Antibody mutations at the surface of a hemerythrin-like protein

Target, a hemerythrin-like domain-containing protein from Alphaproteobacteria: MTFAADLILSSNVPFIKQGHPLIAKYVDEICEELACRKPLNEILAKIDQLMEDIEPYLLCKSECQAKHNCEPHIYPHDILQRLIDLRNTLSSFGDSMPPSVAVLETRQWAQLHIFSDDIHCQHCAKVLPKQ

Starting antibody Fv, with heavy (H:) and light (L:) chains each numbered sequentially: VH: EVQLQESGPSLVKPSQTLSLTCSVTGDSVTSDIWSWIRKFPGNKLEYMGYIGFYGMPAYHPSLKSRISITRDTSKNQHYLQLSSVTTEDTATYYCANQDKGYWGEGTLVTVSA VL: DIVLTQSPATLSVTPGDSVSLSCRASQSVSSFLHWYQQKSHESPRLLIKYATESVSGIPSRFSGSGSGTDFTLSINSVETEDFGMYFCQQVDYWPFTFGGGTKLEIK

A model of the two together, with the target as the first chain:
């Protein structure tokens, strides 16, 4: 099942064009592992890798917001903090969090803070038609 | 057995803040995503928002400037606040858990001068 | 926002009939679609989650099918307690949205 591929903006803006597919791939892998109840340490490691690999996207997003005076729903440092909060919740609640809830929360983190948030900056909102 | 019950005023004046409480028994507010949904006259349902497993809320864009969803894990409750209400906010308000799909009985809130 | 169009608006049937209710999304929602039943003076009840997944406590005569934009709730051999309103909900794209409903009524 594809959890995040249909959430990606079609955009010529470089950090979106490069960043969204990378983040969507991580989200799809994390959600698949959650849904299959893979070992928690493997899931947490994948989130940790996403935290490392998301940094270029977050820096470019911050520069775009500052340069174009965009009105974001969320600032890039808060995006990372909410991913940290997700990781810590998964680590603390482990087996007591239903897989479908964990999947929903992970997808919502990406949708609300990554994929749909970039459309609020008019310079970032140049969305291409989906294929 | 999971039960949800909404409580709060049934009549609110325009421009006031609507405040509702959802009390949960038989489950923990940390075990699911907890949402507020309203049903307008004419049977139209609107998903107003939710508070997530780790405390992150999500709000319907049309309500974002005037809605707040919070929880108190020690009381096993979650809350809706909707500010600056108008007569268009007249509806039956439900709380629900998203994954398990249990809804409260609903509470009719009328916004009237 | 994703618009869910349910058809027919009203479906009149005799107990024992098998029926299909349609929900069509304005864009793909993958399999992220739920079905609810709401009887008069009751709160909604979840019937089917994620297009096809059964819910504990729901009679087996209810089943769901479809993906993408076209979804169907099937009721095999309608019983008298099945009459009421049926709503679909998409949970793929925020904000989550509901269909306008189908009323299932006795003929």
């Amino acid at each position: 099942m594809t959890f995040a591929a249909d959430l990606i903006l079609s955009s010529n803006v470089p950090f979106i064009k490069q960043g969204h597919p990378l983040i969507a791939k991580y989200v799809d892998e994390i959600c698949e592992e959650l849904a299959c109840r893979k070992p928690l340490n493997e899931i947490l490691a994948k989130i940790d890798q996403l935290m490392e690999d998301i940094e270029p996207y977050l820096l470019c997003k911050s520069e775009c917001q500052a340069k174009h005076n965009c009105e974001p729903h969320i600032y890039p440092h808060d995006i990372l903090q909410r991913l940290i909060d997700l990781r810590n919740t998964l680590s603390s609640f482990g087996d007591s969090m239903p897989p479908s809830v964990a999947v929903l929360e992970t997808r919502q983190w990406a949708q609300l803070h990554i994929f749909s948030d970039d459309i609020h900056c008019q310079h970032c909102a140049k969305v291409l038609p989906k294929q | 057995e999971v039960q949800l019950q909404e409580s709060g005023p049934s009549l609110v004046k325009p421009s006031q803040t609507l405040s509702l409480t959802c009390s949960v028994t038989g489950d923990s507010v940390t075990s699911d995503i907890w949402s507020w949904i309203r049903k307008f006259p004419g049977n139209k349902l609107e998903y107003m928002g939710y508070i997530g497993f780790y405390g992150m809320p999500a709000y319907h864009p049309s309500l974002k400037s005037r809605i707040s969803i919070t929880r108190d894990t020690s009381k096993n409750q979650h809350y809706l606040q909707l500010s600056s209400v108008t007569t268009e906010d007249t509806a039956t308000y439900y709380c629900a858990n998203q994954d398990k799909g249990y809804w409260g009985e609903g509470t009719l809130v009328t916004v009237s001068a | 926002d994703i618009v869910l169009t349910q058809s027919p608006a009203t479906l009149s049937v005799t107990p024992g009939d098998s029926v299909s209710l349609s929900c069509r999304a304005s864009q793909s929602v993958s399999s992220f679609l739920h079905w609810y039943q709401q009887k008069s003076h009751e709160s909604p009840r979840l019937l089917i989650k994620y297009a096809t997944e059964s819910v504990s406590g729901i009679p087996s005569r209810f089943s769901g099918s479809g993906s993408g934009t076209d979804f169907t709730l099937s009721i095999n051999s309608v019983e008298t307690e099945d009459f009421g309103m049926y709503f679909c909900q998409q949970v793929d794209y925020w904000p989550f949205t509901f269909g306008g409903g189908t009323k299932l009524e006795i003929k």

All structures and binding effects here are computed estimates that only experiments could confirm.

What does L:Trp94His do in CDR-L3?

Prediction: Computed binding goes down sharply. The tryptophan rests against target Leu112, and its backbone hydrogen-bonds to target Gln111. With histidine, the antibody has no reliable modelled placement, perhaps because the smaller, polar ring covers leucine poorly. The starting design remains the current lead.

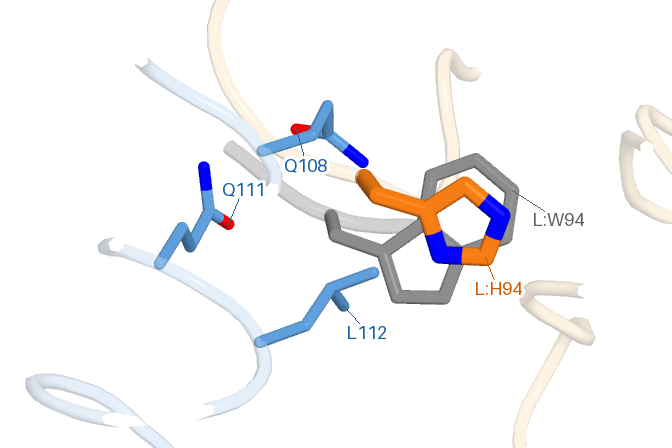
L:Trp94His is overlaid on the earlier pose, with the old side chain gray, the new one orange, and target Gln108, Gln111 and Leu112 blue. Only one of the repeated predictions is pictured each time, with dashes for its possible hydrogen bonds; a bond that most other predictions lack is treated as absent in the text.

How does L:Phe96Val fare in the same loop?

Prediction: It comes out far behind in the prediction. Phenylalanine lies against target Leu104 and Gln108, and valine may be too short to reach that helix. No dependable complex emerges, so phenylalanine stays.

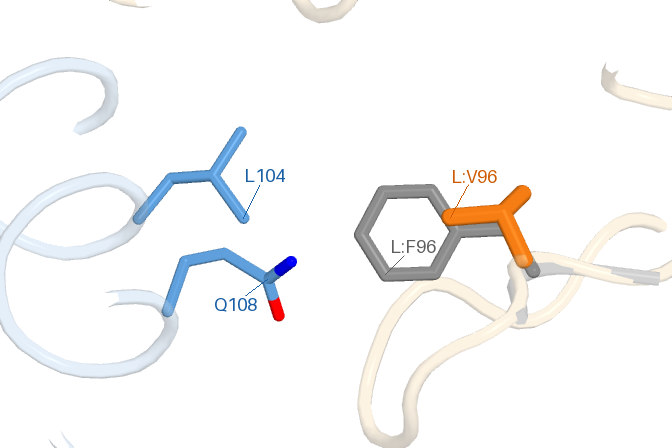
L:Phe96Val is overlaid on the earlier pose beside target Leu104 and Gln108.

What follows from L:Asp92Glu, also in CDR-L3?

Prediction: The mutation is expected to reduce affinity and is dropped. Aspartate forms a salt bridge with target Arg107 and backbone hydrogen bonds to target Arg107 and Gln111. Glutamate's contacts are uncertain, but since the charge is unchanged, its extra length may be the difficulty.

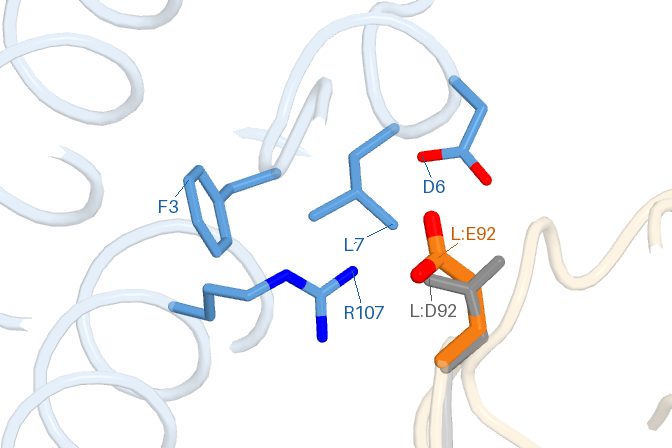
L:Asp92Glu is overlaid on the earlier pose near target Asp6, Leu7 and Arg107.

What happens with H:Phe53Val/L:Trp94His?

Prediction: The pair is computed to be strongly unfavorable and is discarded. In CDR-H2, H:Phe53 contacts target Thr89, Phe93, Met97, Val101 and Glu105, a largely nonpolar patch. The variant cannot be placed reliably. L:Trp94His was already very damaging alone, so valine's own effect is unclear.

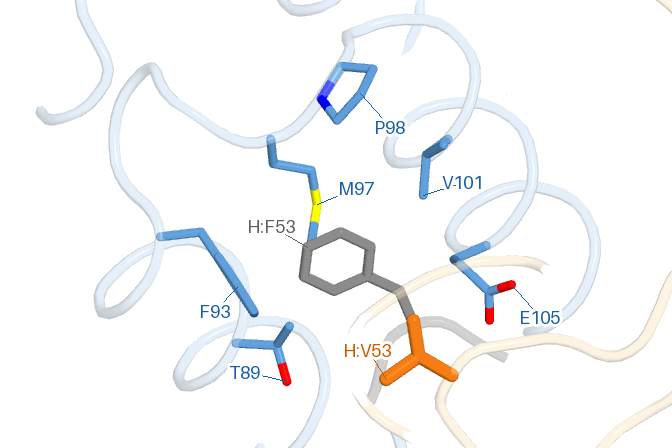
H:Phe53Val is shown with target Thr89, Phe93, Met97, Val101 and Glu105.

How does L:Phe32Glu/L:Asp92Tyr compare with the current lead?

Prediction: The modelled interface deteriorates severely, and neither mutation is kept. L:Phe32 in CDR-L1 lies against target Met1 and Arg107. The pair removes both this ring and the aspartate paired with that arginine. No clear new arrangement appears, and the two effects cannot be separated.

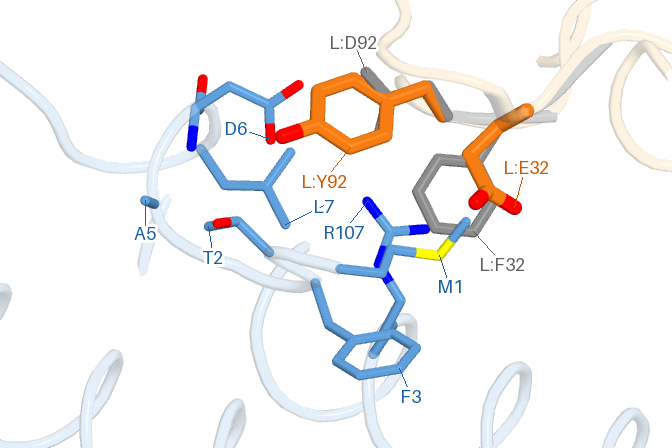
L:Phe32Glu/L:Asp92Tyr is overlaid on the earlier pose near target Met1, Asp6, Leu7 and Arg107.

What does L:Phe32Asn do alone?

Prediction: Computed binding goes down steeply, so the ring stays. Asparagine offers little nonpolar surface for target Met1 and Arg107, and its contacts are unresolved. Both designs with a polar residue here are consistent with a preference for a broad aromatic face.

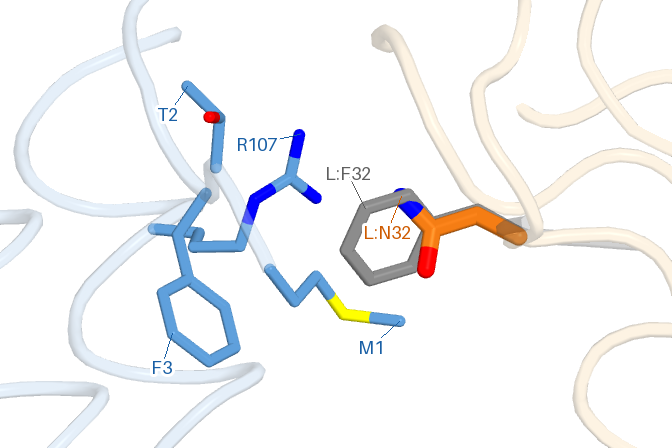
L:Phe32Asn is overlaid on the earlier pose beside target Met1, Thr2, Phe3 and Arg107.

What is the effect of H:Met56Gln in CDR-H2?

Prediction: This design comes out behind in the prediction and is set aside. Methionine only grazes target Arg82, while the more polar glutamine leaves the complex poorly defined. So faint a contact does not explain the loss.

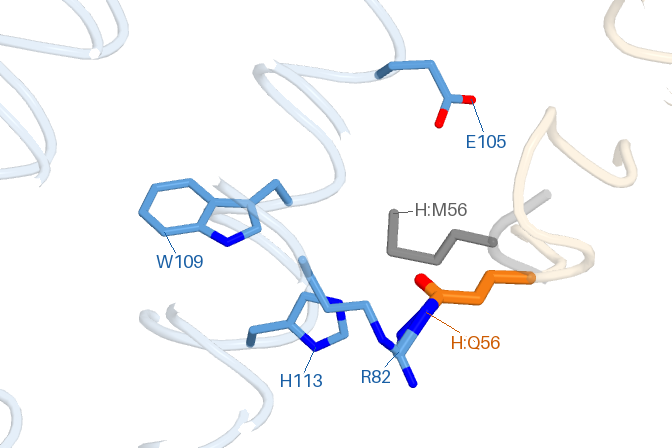
H:Met56Gln is shown with target Arg82, Glu105, Trp109 and His113.

How does the interface respond to L:Tyr50Asn in CDR-L2?

Prediction: The modelled interface deteriorates greatly, and tyrosine is retained. Its ring sits against target Ser100. The variant has no trustworthy placement, possibly because asparagine cannot span the same gap.

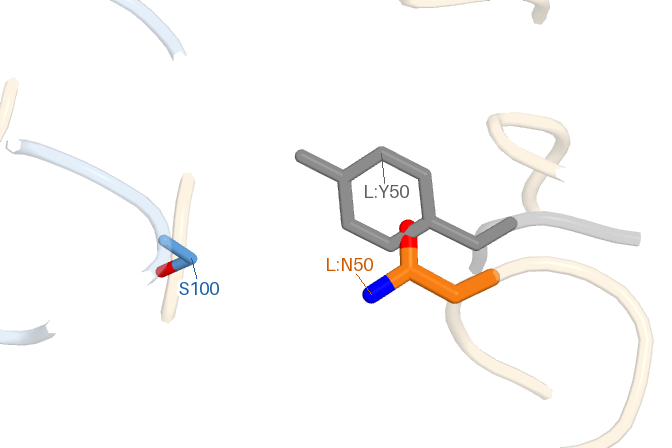
L:Tyr50Asn is shown beside target Ser100.

What comes of H:Phe53Val/L:Ser28Phe?

Prediction: Computed binding goes up, making this design the current lead. H:Val53 keeps contact with target Thr89 and Glu105, including the backbone hydrogen bond to the latter, but loses target Phe93, Met97 and Val101. In CDR-L1, L:Phe28 only brushes target Asp6, as serine did. These contacts do not explain the gain, and neither mutation can be credited alone.

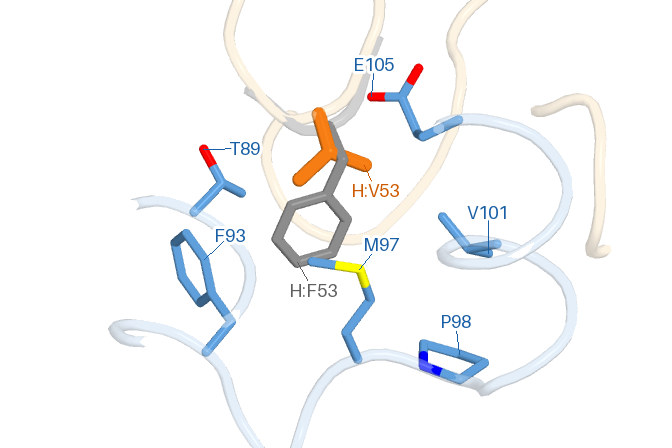
H:Phe53Val is shown among target Thr89, Phe93, Met97, Val101 and Glu105.

What does H:Tyr50Glu/H:Gly52Arg do in CDR-H2?

Prediction: It is expected to reduce affinity greatly, leaving the current lead unchanged. H:Tyr50 touches and hydrogen-bonds to target Gln108, while H:Gly52 skims target Glu105. The new contacts are uncertain. Losing the ring, crowding the glycine site or burying charges could each contribute.

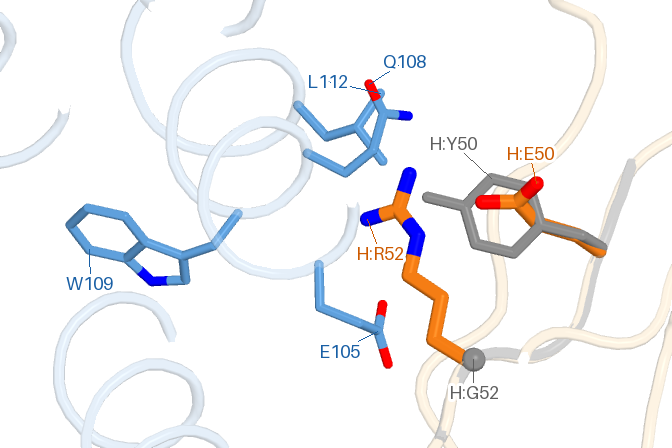
H:Tyr50Glu/H:Gly52Arg is overlaid on the earlier pose near target Glu105, Gln108, Trp109 and Leu112.

How does H:Thr30His/L:Ser30Ala fare in CDR-H1 and CDR-L1?

Prediction: It comes out far behind in the prediction, and both mutations are dropped. The threonine scarcely reaches target Phe93, and the serine has no consistent target partner. The variant has no well-defined bound position, which these sparse contacts do not account for.

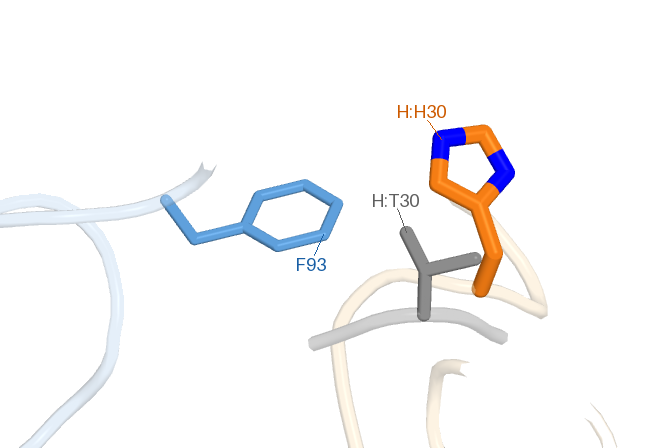
H:Thr30His is overlaid on the earlier pose beside target Phe93.

What happens with L:Trp94Phe?

Prediction: The mutation is computed to be highly unfavorable, so tryptophan stays. Phenylalanine is aromatic and nonpolar, yet like histidine it yields no reliable complex. Together, the two replacements suggest that the site beside target Leu112 needs the size or shape of the indole.

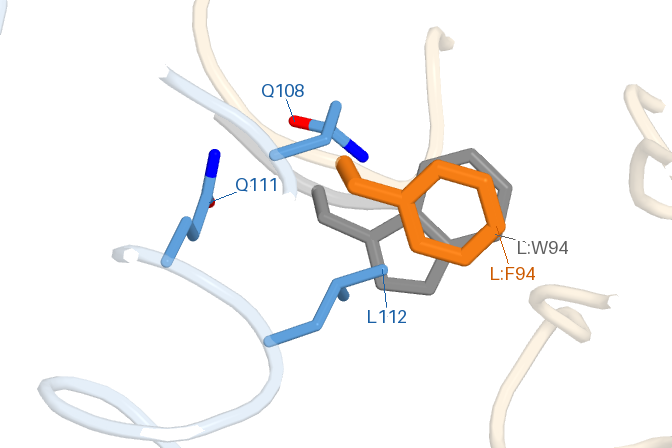
L:Trp94Phe is overlaid on the earlier pose near target Gln108, Gln111 and Leu112.

What follows from H:Ile33Ala in CDR-H1?

Prediction: Computed binding goes down markedly, and the current lead stands. Isoleucine nestles against target Leu104 and Glu105. Alanine's methyl group probably leaves a gap, although its contacts cannot be assigned.

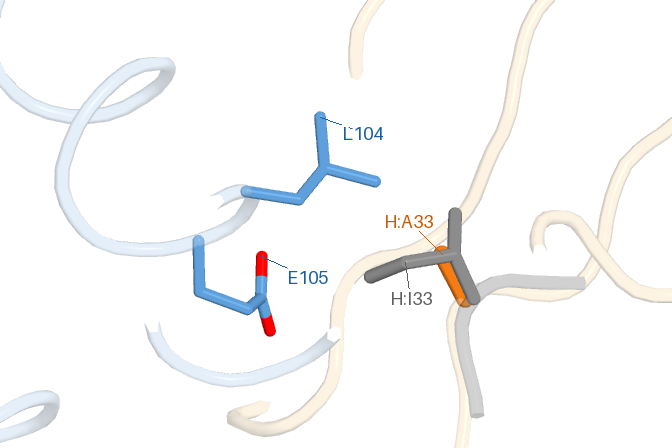
H:Ile33Ala is overlaid on the earlier pose beside target Leu104 and Glu105.

What is the effect of H:Tyr54Gly in CDR-H2?

Prediction: The modelled interface improves, and glycine joins the current lead. Tyrosine contacts target Asp85, Leu86, Thr89 and Glu105, whereas glycine merely grazes target Thr89. Lost contacts cannot by themselves explain a gain. Removing the ring may relieve crowding or let the loop settle differently.

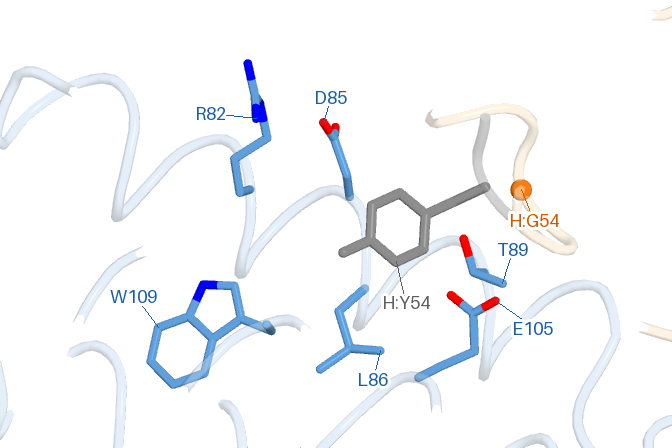
H:Tyr54Gly is shown with target Asp85, Leu86, Thr89 and Glu105.

How does L:Asp92Ala fare in CDR-L3?

Prediction: It is expected to enhance affinity greatly and is carried forward. In the current lead, aspartate pairs with target Arg107 but also sits near the like-charged target Asp6. Alanine gives up the salt bridge, keeps the backbone hydrogen bond to target Gln111 and settles against target Leu7. Nearby, L:Phe32 gains contact with that leucine, L:Tyr93 shifts its hydrogen bond from the backbone of target Asp6 to that of Leu7, and L:Trp94 no longer leans on target Gln111. Relief of repulsion and a closer nonpolar fit plausibly outweigh the lost salt bridge. This also fits the earlier designs, since glutamate kept the charge and tyrosine, tried only in a pair, added bulk.

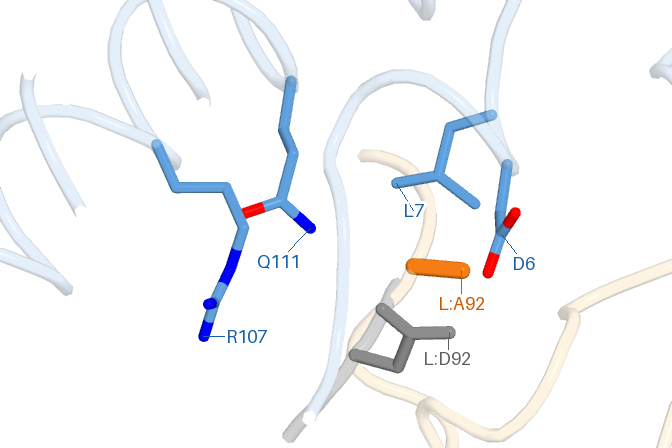
L:Asp92Ala is shown with target Asp6, Leu7, Arg107 and Gln111.

The best design overall carries H:Phe53Val/H:Tyr54Gly/L:Ser28Phe/L:Asp92Ala and comes out far ahead of the start in the prediction. Its sequence is: VH: EVQLQESGPSLVKPSQTLSLTCSVTGDSVTSDIWSWIRKFPGNKLEYMGYIGVGGMPAYHPSLKSRISITRDTSKNQHYLQLSSVTTEDTATYYCANQDKGYWGEGTLVTVSA VL: DIVLTQSPATLSVTPGDSVSLSCRASQFVSSFLHWYQQKSHESPRLLIKYATESVSGIPSRFSGSGSGTDFTLSINSVETEDFGMYFCQQVAYWPFTFGGGTKLEIK

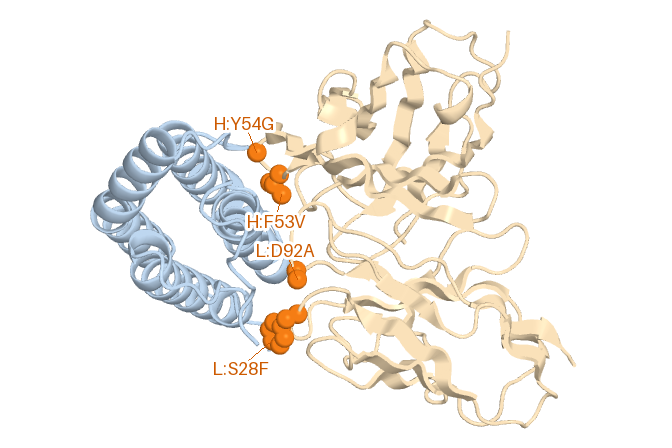
The final complex shows the target in pale blue and the antibody in pale orange, with side chains that differ from the start as orange spheres.

The predictions favor large aromatic or nonpolar side chains along the target helix running through Leu104, Gln108 and Leu112. In the confidently modelled final complex, H:Ile33 meets target Leu104 and Glu105, L:Phe96 meets target Gln108, and L:Trp94 and H:Tyr50 meet target Leu112. Hydrogen bonds link H:Tyr50 and H:Gln98 to target Gln108, H:Asp99 to target Ser100, L:Tyr50 to target Arg107, and the CDR-L3 backbone to target Gln111 and Ser116.

Around target Asp6 and Leu7, they favor a small, uncharged residue at L:92, flanked by the rings of L:Phe32 and L:Tyr93. Near target Thr89, they prefer glycine to tyrosine at H:54, and methionine to glutamine at H:56, which now contacts target Asp85. H:Val53, back in contact with target Phe93 and Met97, is supported only together with L:Phe28, which now reaches target Lys130. The predictions argue against an acid at L:92 and against shrinking H:Ile33, L:Phe32, L:Tyr50, L:Trp94 or L:Phe96.